# Varying a nanobody against ribonuclease VapC

The target was the bacterial ribonuclease VapC: MKLYLDTSALVKLYVEEDGSFTIREAVAGAETVATSAIAYVEARATFARRRRERRLSRSEHDHTIRELEADWEHYVALEVTSGLIRRAAELAEAHALRAYDAIHLASAKLLRERVREPILFAAWDSNLLTAAKREGLNLVRVG

The starting binder was a nanobody: QVQLQESGGGLVQAGGSLRLSCAASGNIGSFSQMGWYRQAPGKEREFVAAISRSGRATYADSVKGRFTISRDNAKNTVYLQMNSLKPEDTAVYYCASGFNRYWGQGTQVTVSS

Modelled complex:
């Protein structure tokens, strides 16, 4: 099964928190792990924020960066093209999504179109998960 | 570019123990997660255990409490200590890395009753 990770799910591989076990299991069972190219900057911003909030030590922050860098070449990172942005804008309007959530949803749909297979979608935002289900994506975990 | 080699499989009686090793070579880098999978005859491959570079372990329910995954970063090796083995643990055990991009050739574990 091919797995798409939104950034909220992706970061759980690098910082221990609620849902980390679920995502590690999903990744372990996946043929392919995909995300958007923007997930790199989103993840780095998340780690930096947690460092500023003292939820990561300096060494933990450095470690997460090194782990993400080592893994990045193994993700299928979908590019954010002008065409994808226009599809994301339609999804954002239809589902009341934040911009980056809509980009992730559009990217997951593009992945499904390219592989012509069902894909699993993982995120931790309820609005995004609802939209993904309405758009016909399978969810990693409903509860 | 990354090569994984399993070892330590064999035949063991039920209740016994085995320790599997997975040696990584090539451009092994700093993979965040390495794991063990198994495939019994006629069944789909299933997850057994995974460990992050920092040592966080995840286990399938069927092996929790009996198997321990560990990592020796100095040797670039991941281990699976299998205790209290049962006949249903009989399978080919595979090591995987790089989000399942790289796989070893597998090592056979056979548990006799």
């Amino acid at each position: 099964m091919k797995l798409y990770l939104d950034t909220s799910a992706l970061v759980k591989l690098y910082v221990e928190e609620d849902g980390s076990f679920t995502i590690r299991e999903a990744v372990a069972g996946a043929e392919t792990v995909a995300t958007s190219a923007i997930a790199y900057v989103e993840a780095r911003a998340t780690f930096a924020r947690r460092r500023r909030e003292r939820r990561l030590s300096r060494s933990e922050h450095d470690h997460t960066i090194r782990e993400l860098e080592a893994d990045w070449e193994h993700y299928v990172a979908l590019e954010v093209t002008s065409g994808l942005i226009r599809r994301a804008a339609e999804l954002a309007e239809a589902h009341a999504l934040r911009a980056y959530d809509a980009i992730h949803l559009a990217s997951a749909k593009l992945l499904r179109e390219r592989v012509r297979e069902p894909i699993l979608f993982a995120a931790w935002d309820s609005n995004l998960l609802t939209a993904a289900k309405r758009e016909g994506l399978n969810l990693v975990r409903v509860g | 570019q990354v090569q994984l080699q399993e070892s330590g499989g064999g035949l063991v009686q039920a209740g016994g123990s085995l320790r599997l090793s997975c040696a990584a070579s090539g451009n092994i880098g700093s993979f965040s997660q390495m794991g063990w999978y198994r495939q019994a005859p006629g069944k789909e491959r299933e997850f057994v255990a995974a460990i992050s570079r920092s040592g966080r372990a995840t286990y399938a329910d069927s092996v929790k409490g009996r198997f321990t995954i560990s990592r020796d970063n100095a040797k670039n090796t991941v281990y699976l200590q299998m205790n209290s083995l049962k006949p249903e643990d009989t399978a080919v055990y595979y090591c995987a890395s790089g989000f399942n991009r790289y796989w070893g050739q597998g090592t056979q574990v056979t548990v006799s009753s």

The site was mostly helical. It combined nonpolar target residues, including F21, V27, A28 and V33, with acidic E16, E25, E67 and D71, basic R24 and aromatic H74.

All structures and outcomes were predicted, not measured, and real binding may differ. Numbering runs sequentially along each chain, without an antibody scheme. Swaps always refer to the nanobody, and the starting binder was the first lead.

## 1. S30->I/S32->I

In CDR1, S30 lay against target A70, and S32 hydrogen-bonded to target D71 through both side chain and backbone. The swaps were expected to reduce affinity. No reliable pose emerged, perhaps because isoleucine put nonpolar bulk beside the aspartate.

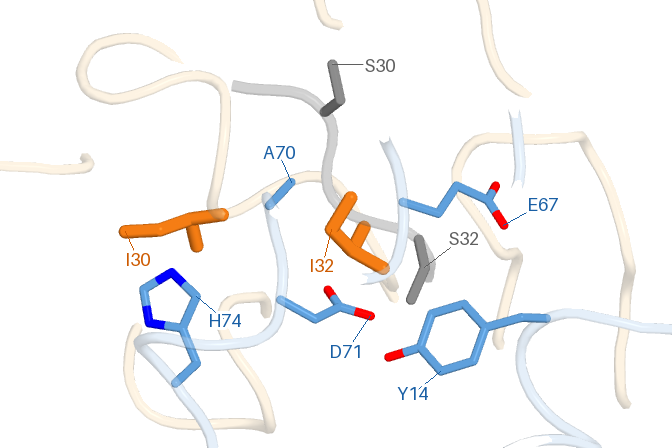
S30->I/S32->I near target A70 and D71, with old side chains gray, new ones orange and target residues blue. Dashes in these pictures mark polar contacts in a single prediction; the discussion ignores those that don't recur across predictions.

## 2. S32->I/S54->E/N100->D

S32 again gave up its hydroxyl beside target D71. S54 in CDR2 had no steady partner, while N100 in CDR3 hydrogen-bonded to the backbone of target A30. The predicted effect was strongly negative, and the binder's placement became uncertain. Two added carboxylates may have suited this acidic surface poorly, though the isoleucine was also suspect.

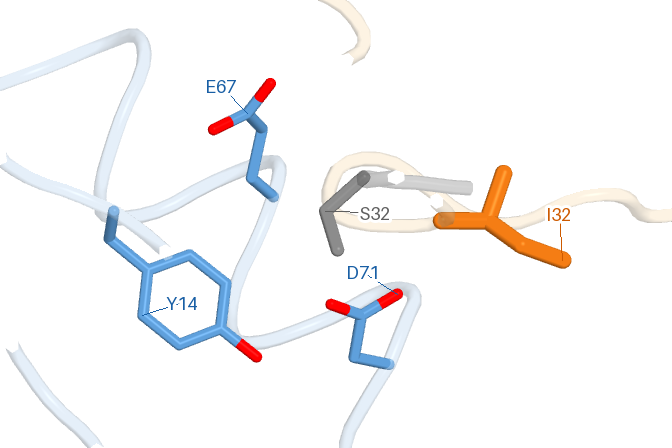
S32->I near target Y14, E67 and D71, laid onto the lead's pose.

## 3. F99->I/N100->T

F99 in CDR3 nestled among target L13, V27, V33, D71, H74 and Y75, and N100 held the backbone of target A30. This design was far inferior by the score and had no dependable pose. Isoleucine probably could not fill the ring's pocket, and the shorter threonine may have missed the backbone.

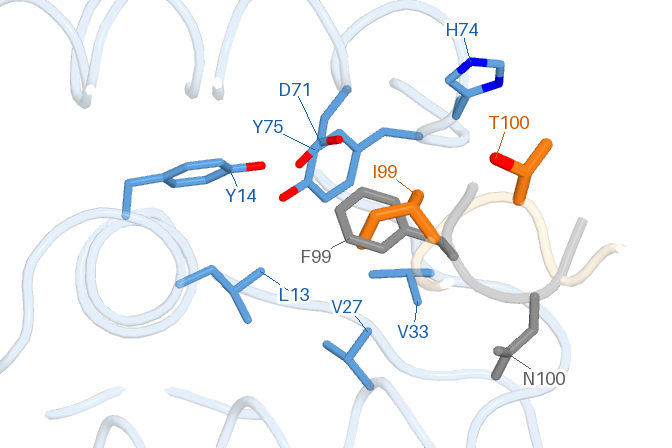
F99->I/N100->T with target L13, V27, V33, H74 and Y75.

## 4. R56->P/N100->S

R56 in CDR2 formed a salt bridge with target E16, and N100 supplied the hydrogen bond to target A30. Affinity was expected to fall sharply. No clear arrangement was found. Proline removes the charge and constrains the loop, while serine has less reach than asparagine, so either could have been responsible.

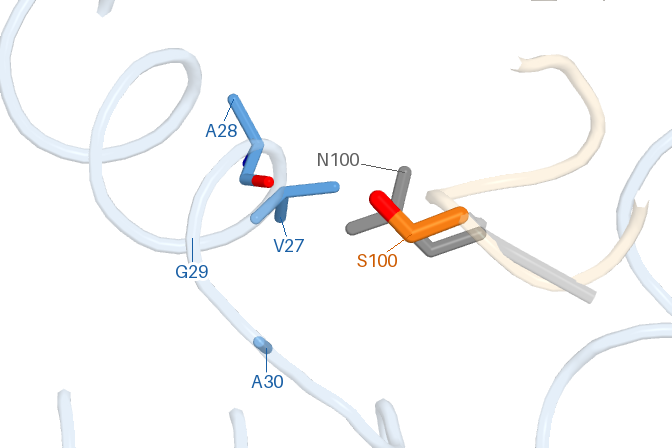
N100->S near target A28 and A30, laid onto the lead's pose.

## 5. R53->L/T58->V

R53 in CDR2 touched target H63 and formed a salt bridge with target E67. T58 rested against target F21 and E25. The pair was expected to enhance affinity, and this design became the current lead.

L53 still touched target E67, which gained a salt bridge from binder R56. V58 added target R24 to its neighbours, its methyl plausibly suiting the ring and side-chain stems there better than a hydroxyl. In CDR1, the G29 backbone bonded to target H74 and S32 met target A70, while F31's contact and S32's backbone bond disappeared.

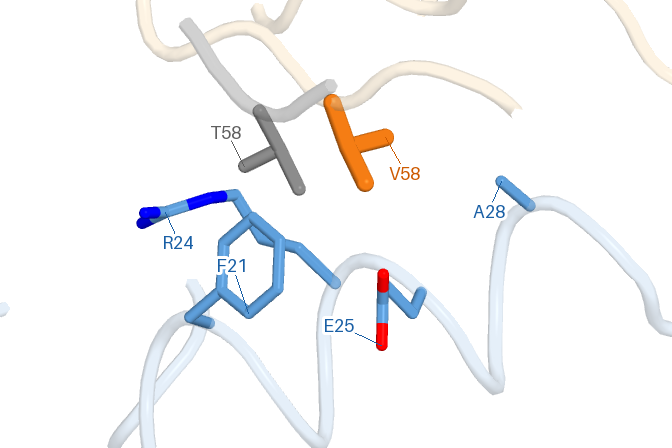
T58->V with target F21, R24 and E25.

## 6. S30->Y/L53->M

S30 only grazed target E73 and H74, and L53 leaned on target E67. By the score, the result was far inferior to the current lead. M53 kept its contact, Y30 merely brushed target A70, and binder G29 lost its bond to target H74. The tyrosine may have disturbed CDR1, but these modest changes hardly explained so large a drop.

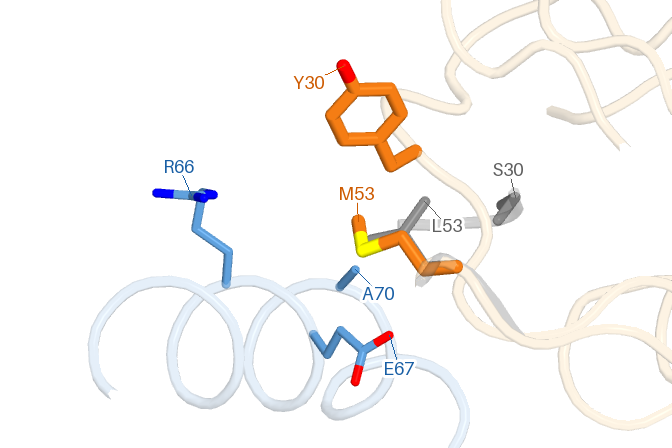
S30->Y/L53->M near target R66, E67 and A70, with the old binder laid onto the new pose.

## 7. R56->V/V58->E/R101->L

R56 now bridged target E16 and E67 and bonded to the backbone of target L13 and Y14, despite lying against like-charged target R24. V58 covered target F21, R24 and E25, and R101 in CDR3 skimmed target E73 and H74. The predicted effect was strongly negative, with no settled pose. Valine could not replace the arginine's polar network, and E58 risked repulsion from target E25.

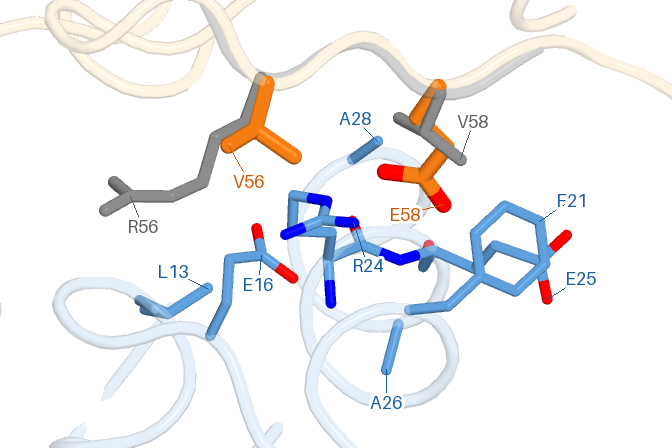
R56->V/V58->E near target E16, F21, R24 and E25, laid onto the lead's pose.

## 8. G29->S/Q33->F

In CDR1, the G29 backbone bonded to target H74, while Q33 made only glancing contact with target V27, A28 and D71. Predicted affinity was essentially unchanged, and the current lead stayed. F33 settled against target V27 and A28, S29 bonded to target E73 in place of H74, and binder N100 reached the backbone of target A28. Gains and losses may have cancelled.

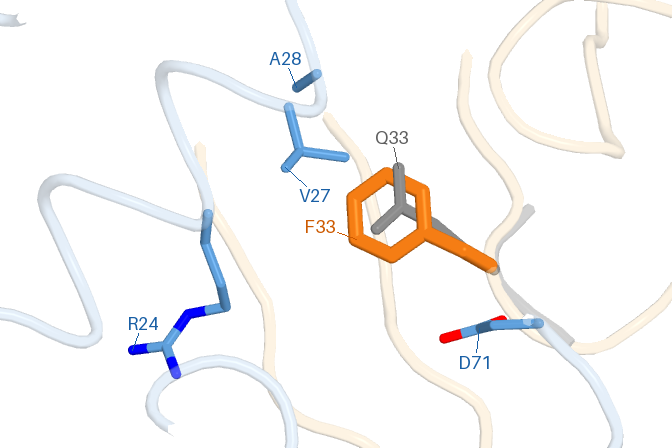
Q33->F with target R24, V27, A28 and D71.

## 9. S32->G/Q33->F/A57->T

S32 touched target A70 and hydrogen-bonded to target D71. Q33 sat loosely by target V27 and A28, and A57 in CDR2 scarcely reached target R24. The design was superior by the score and became the current lead.

G32 kept only faint contacts. F33 covered target V27 and A28, and its backbone bonded to target D71. The T57 backbone bonded to target R24, binder I28 met target E73, and N100 bonded to the backbone of target A28. Since F33 had brought no net gain in design 8, glycine may have let the loop seat it better, although T57 or keeping G29 could also have mattered.

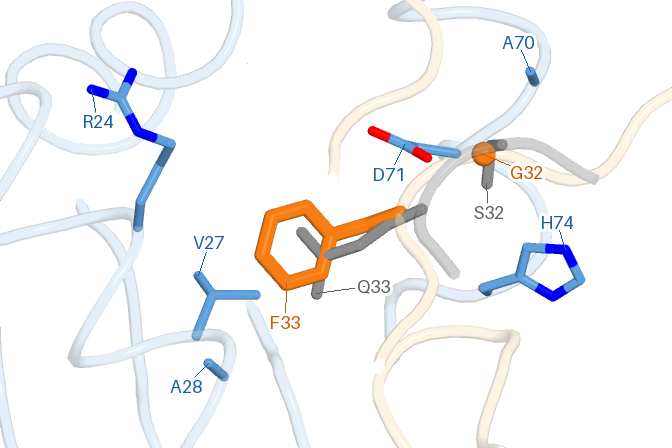
S32->G/Q33->F with target V27, A28, A70 and D71.

## 10. F31->I/F33->R/F99->L

F31 had no steady partner. F33 covered target V27 and A28, and F99 lay among target V27, V33, D71, H74 and Y75. These swaps were expected to reduce affinity.

I31 remained unengaged, R33 formed a salt bridge with target D71, and L99 lost target V27 and D71. The contacts newly gained by binder I28, T57 and N100 vanished, while the S54 backbone bonded to target E67 and binder D61 approached like-charged target E25. A salt bridge apparently could not repay the loss of two well-seated rings.

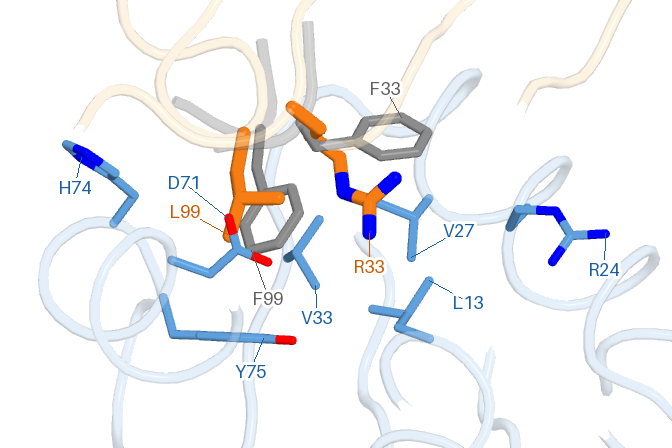
F33->R/F99->L with target V27, V33, D71, H74 and Y75.

## 11. G32->R/L53->F

G32 lay just within reach of target A70 and D71, and L53 rested on target E67. A large loss of affinity was predicted. No trustworthy pose remained, so although arginine complements aspartate in charge, the two larger side chains may have crowded the target helix.

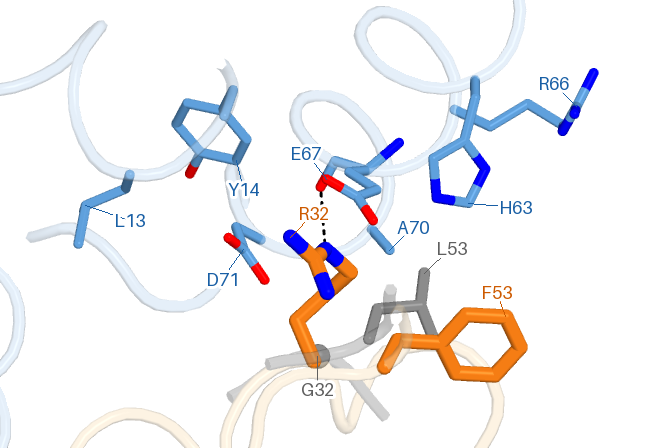
G32->R/L53->F near target E67, A70 and D71.

## 12. S52->K/R56->L/V58->P

All three positions were in CDR2. S52 hydrogen-bonded to target E67, R56 bridged target E16 and E67, and V58 lay against target F21, R24 and E25. The score placed this design far below the current lead, and its pose was unresolved. Lysine at 52 apparently could not stand in for the arginine, and proline may have distorted the backbone.

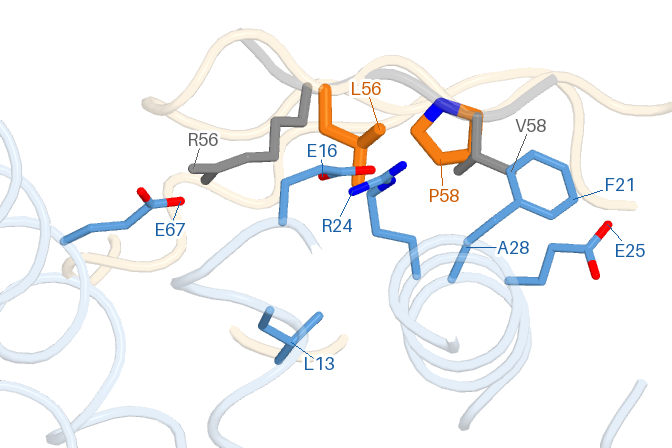
R56->L/V58->P near target E16, F21, R24 and E67, laid onto the lead's pose.

## 13. G32->S/V58->T

These swaps restored two starting residues, where G32 brushed target A70 and D71 and V58 touched target F21, R24 and E25. The predicted effect was strongly negative.

S32 hydrogen-bonded to target D71 and T58 to target R24, but the backbone bonds from binder F33 and T57 to those same residues were lost, as was binder I28's contact. The hydroxyls seemed to displace a better arrangement, though their separate effects were unknown.

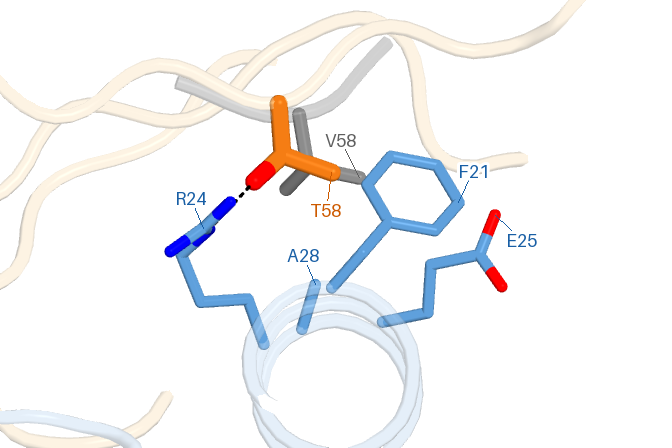
V58->T with target F21, R24 and E25.

## 14. R56->N/T57->A

Besides its two salt bridges, R56 bonded to the backbone of target Y14, and the T57 backbone bonded to target R24. The pair was expected to reduce affinity greatly and yielded no convincing pose. Alanine at 57 had been compatible with earlier leads, so suspicion fell mainly on the short, uncharged asparagine.

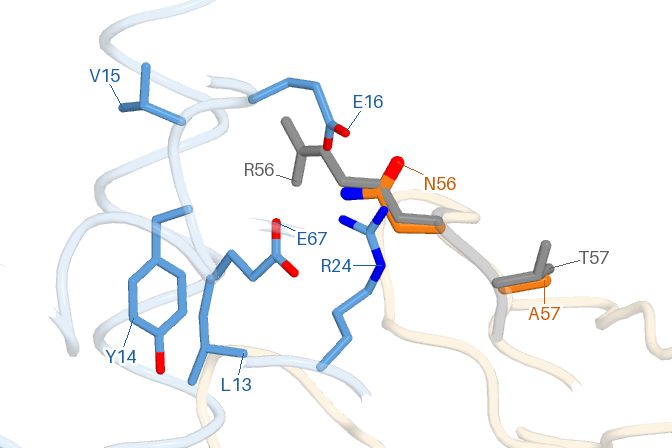
R56->N/T57->A near target Y14, E16, R24 and E67, laid onto the lead's pose.

## 15. G32->A/S54->A/G98->S

G32 skirted target A70 and D71, S54 hydrogen-bonded to target E67, and G98 in CDR3 grazed target H74. The design proved far inferior by the score, with no well-defined placement. Alanine removed the hydroxyl at 54, and replacing two glycines may have restricted the loops' shapes.

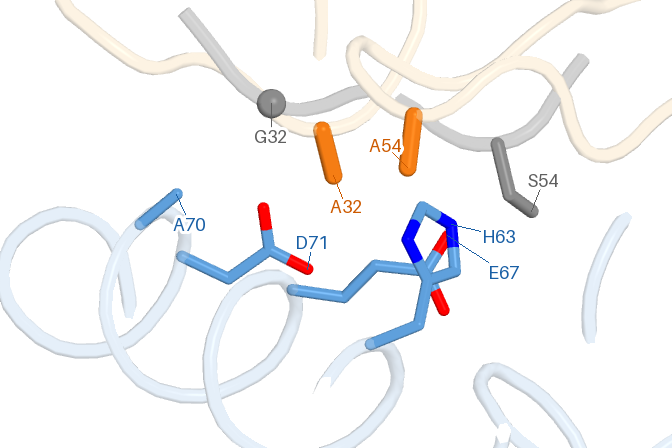
G32->A/S54->A near target E67, A70 and D71.

## 16. R56->G/V58->S

R56 linked target Y14, E16 and E67, while V58 spanned target F21, R24 and E25. Predicted affinity dropped steeply. G56 hardly reached target E16 and R24. S58 kept target F21 and bonded to target R24, which binder F33 now touched too, but binder I28 lost target E73. The missing salt bridges were the likeliest cause.

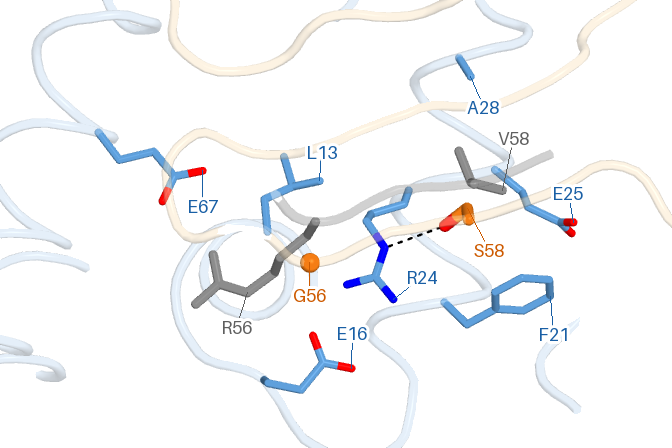
R56->G/V58->S with target E16, F21, R24, E25 and E67.

## The final design

Design 9 was the best overall: QVQLQESGGGLVQAGGSLRLSCAASGNIGSFGFMGWYRQAPGKEREFVAAISLSGRTVYADSVKGRFTISRDNAKNTVYLQMNSLKPEDTAVYYCASGFNRYWGQGTQVTVSS

It carried S32->G/Q33->F/R53->L/A57->T/T58->V. By the score it was far superior to the start, although its predicted interface was only moderately confident.

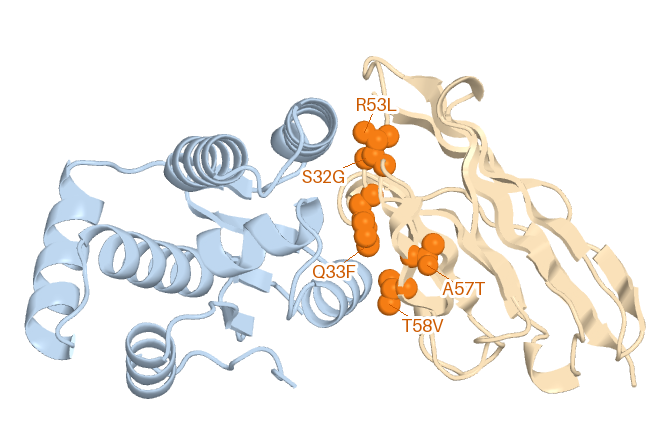
The final complex, with the target pale blue, the binder pale orange and side chains that differ from the start as orange spheres.

## What this target wants from a binder

Because swaps always came in groups, preferences at single positions were inferences. The predictions favored a long, positive side chain at binder position 56, reaching target E16 and E67, with small hydroxyls at 52 and 54 also serving E67. Every design that replaced R56 scored far lower.

They also favored phenylalanine at 99 in the pocket by target V33 and Y75, phenylalanine at 33 over target V27 and A28, and valine at 58 against target F21. Glycine at 32, leucine at 53 and threonine at 57 accompanied these. Binder Y37 and N100 held the backbone around target A28 and A30, F47 touched target A28, and R101 and Y102 flanked target H74.

The predictions argued against bulk at 32, aliphatic replacements for F99, added acidic residues in CDR2, and new side-chain hydrogen bonds that displaced backbone ones.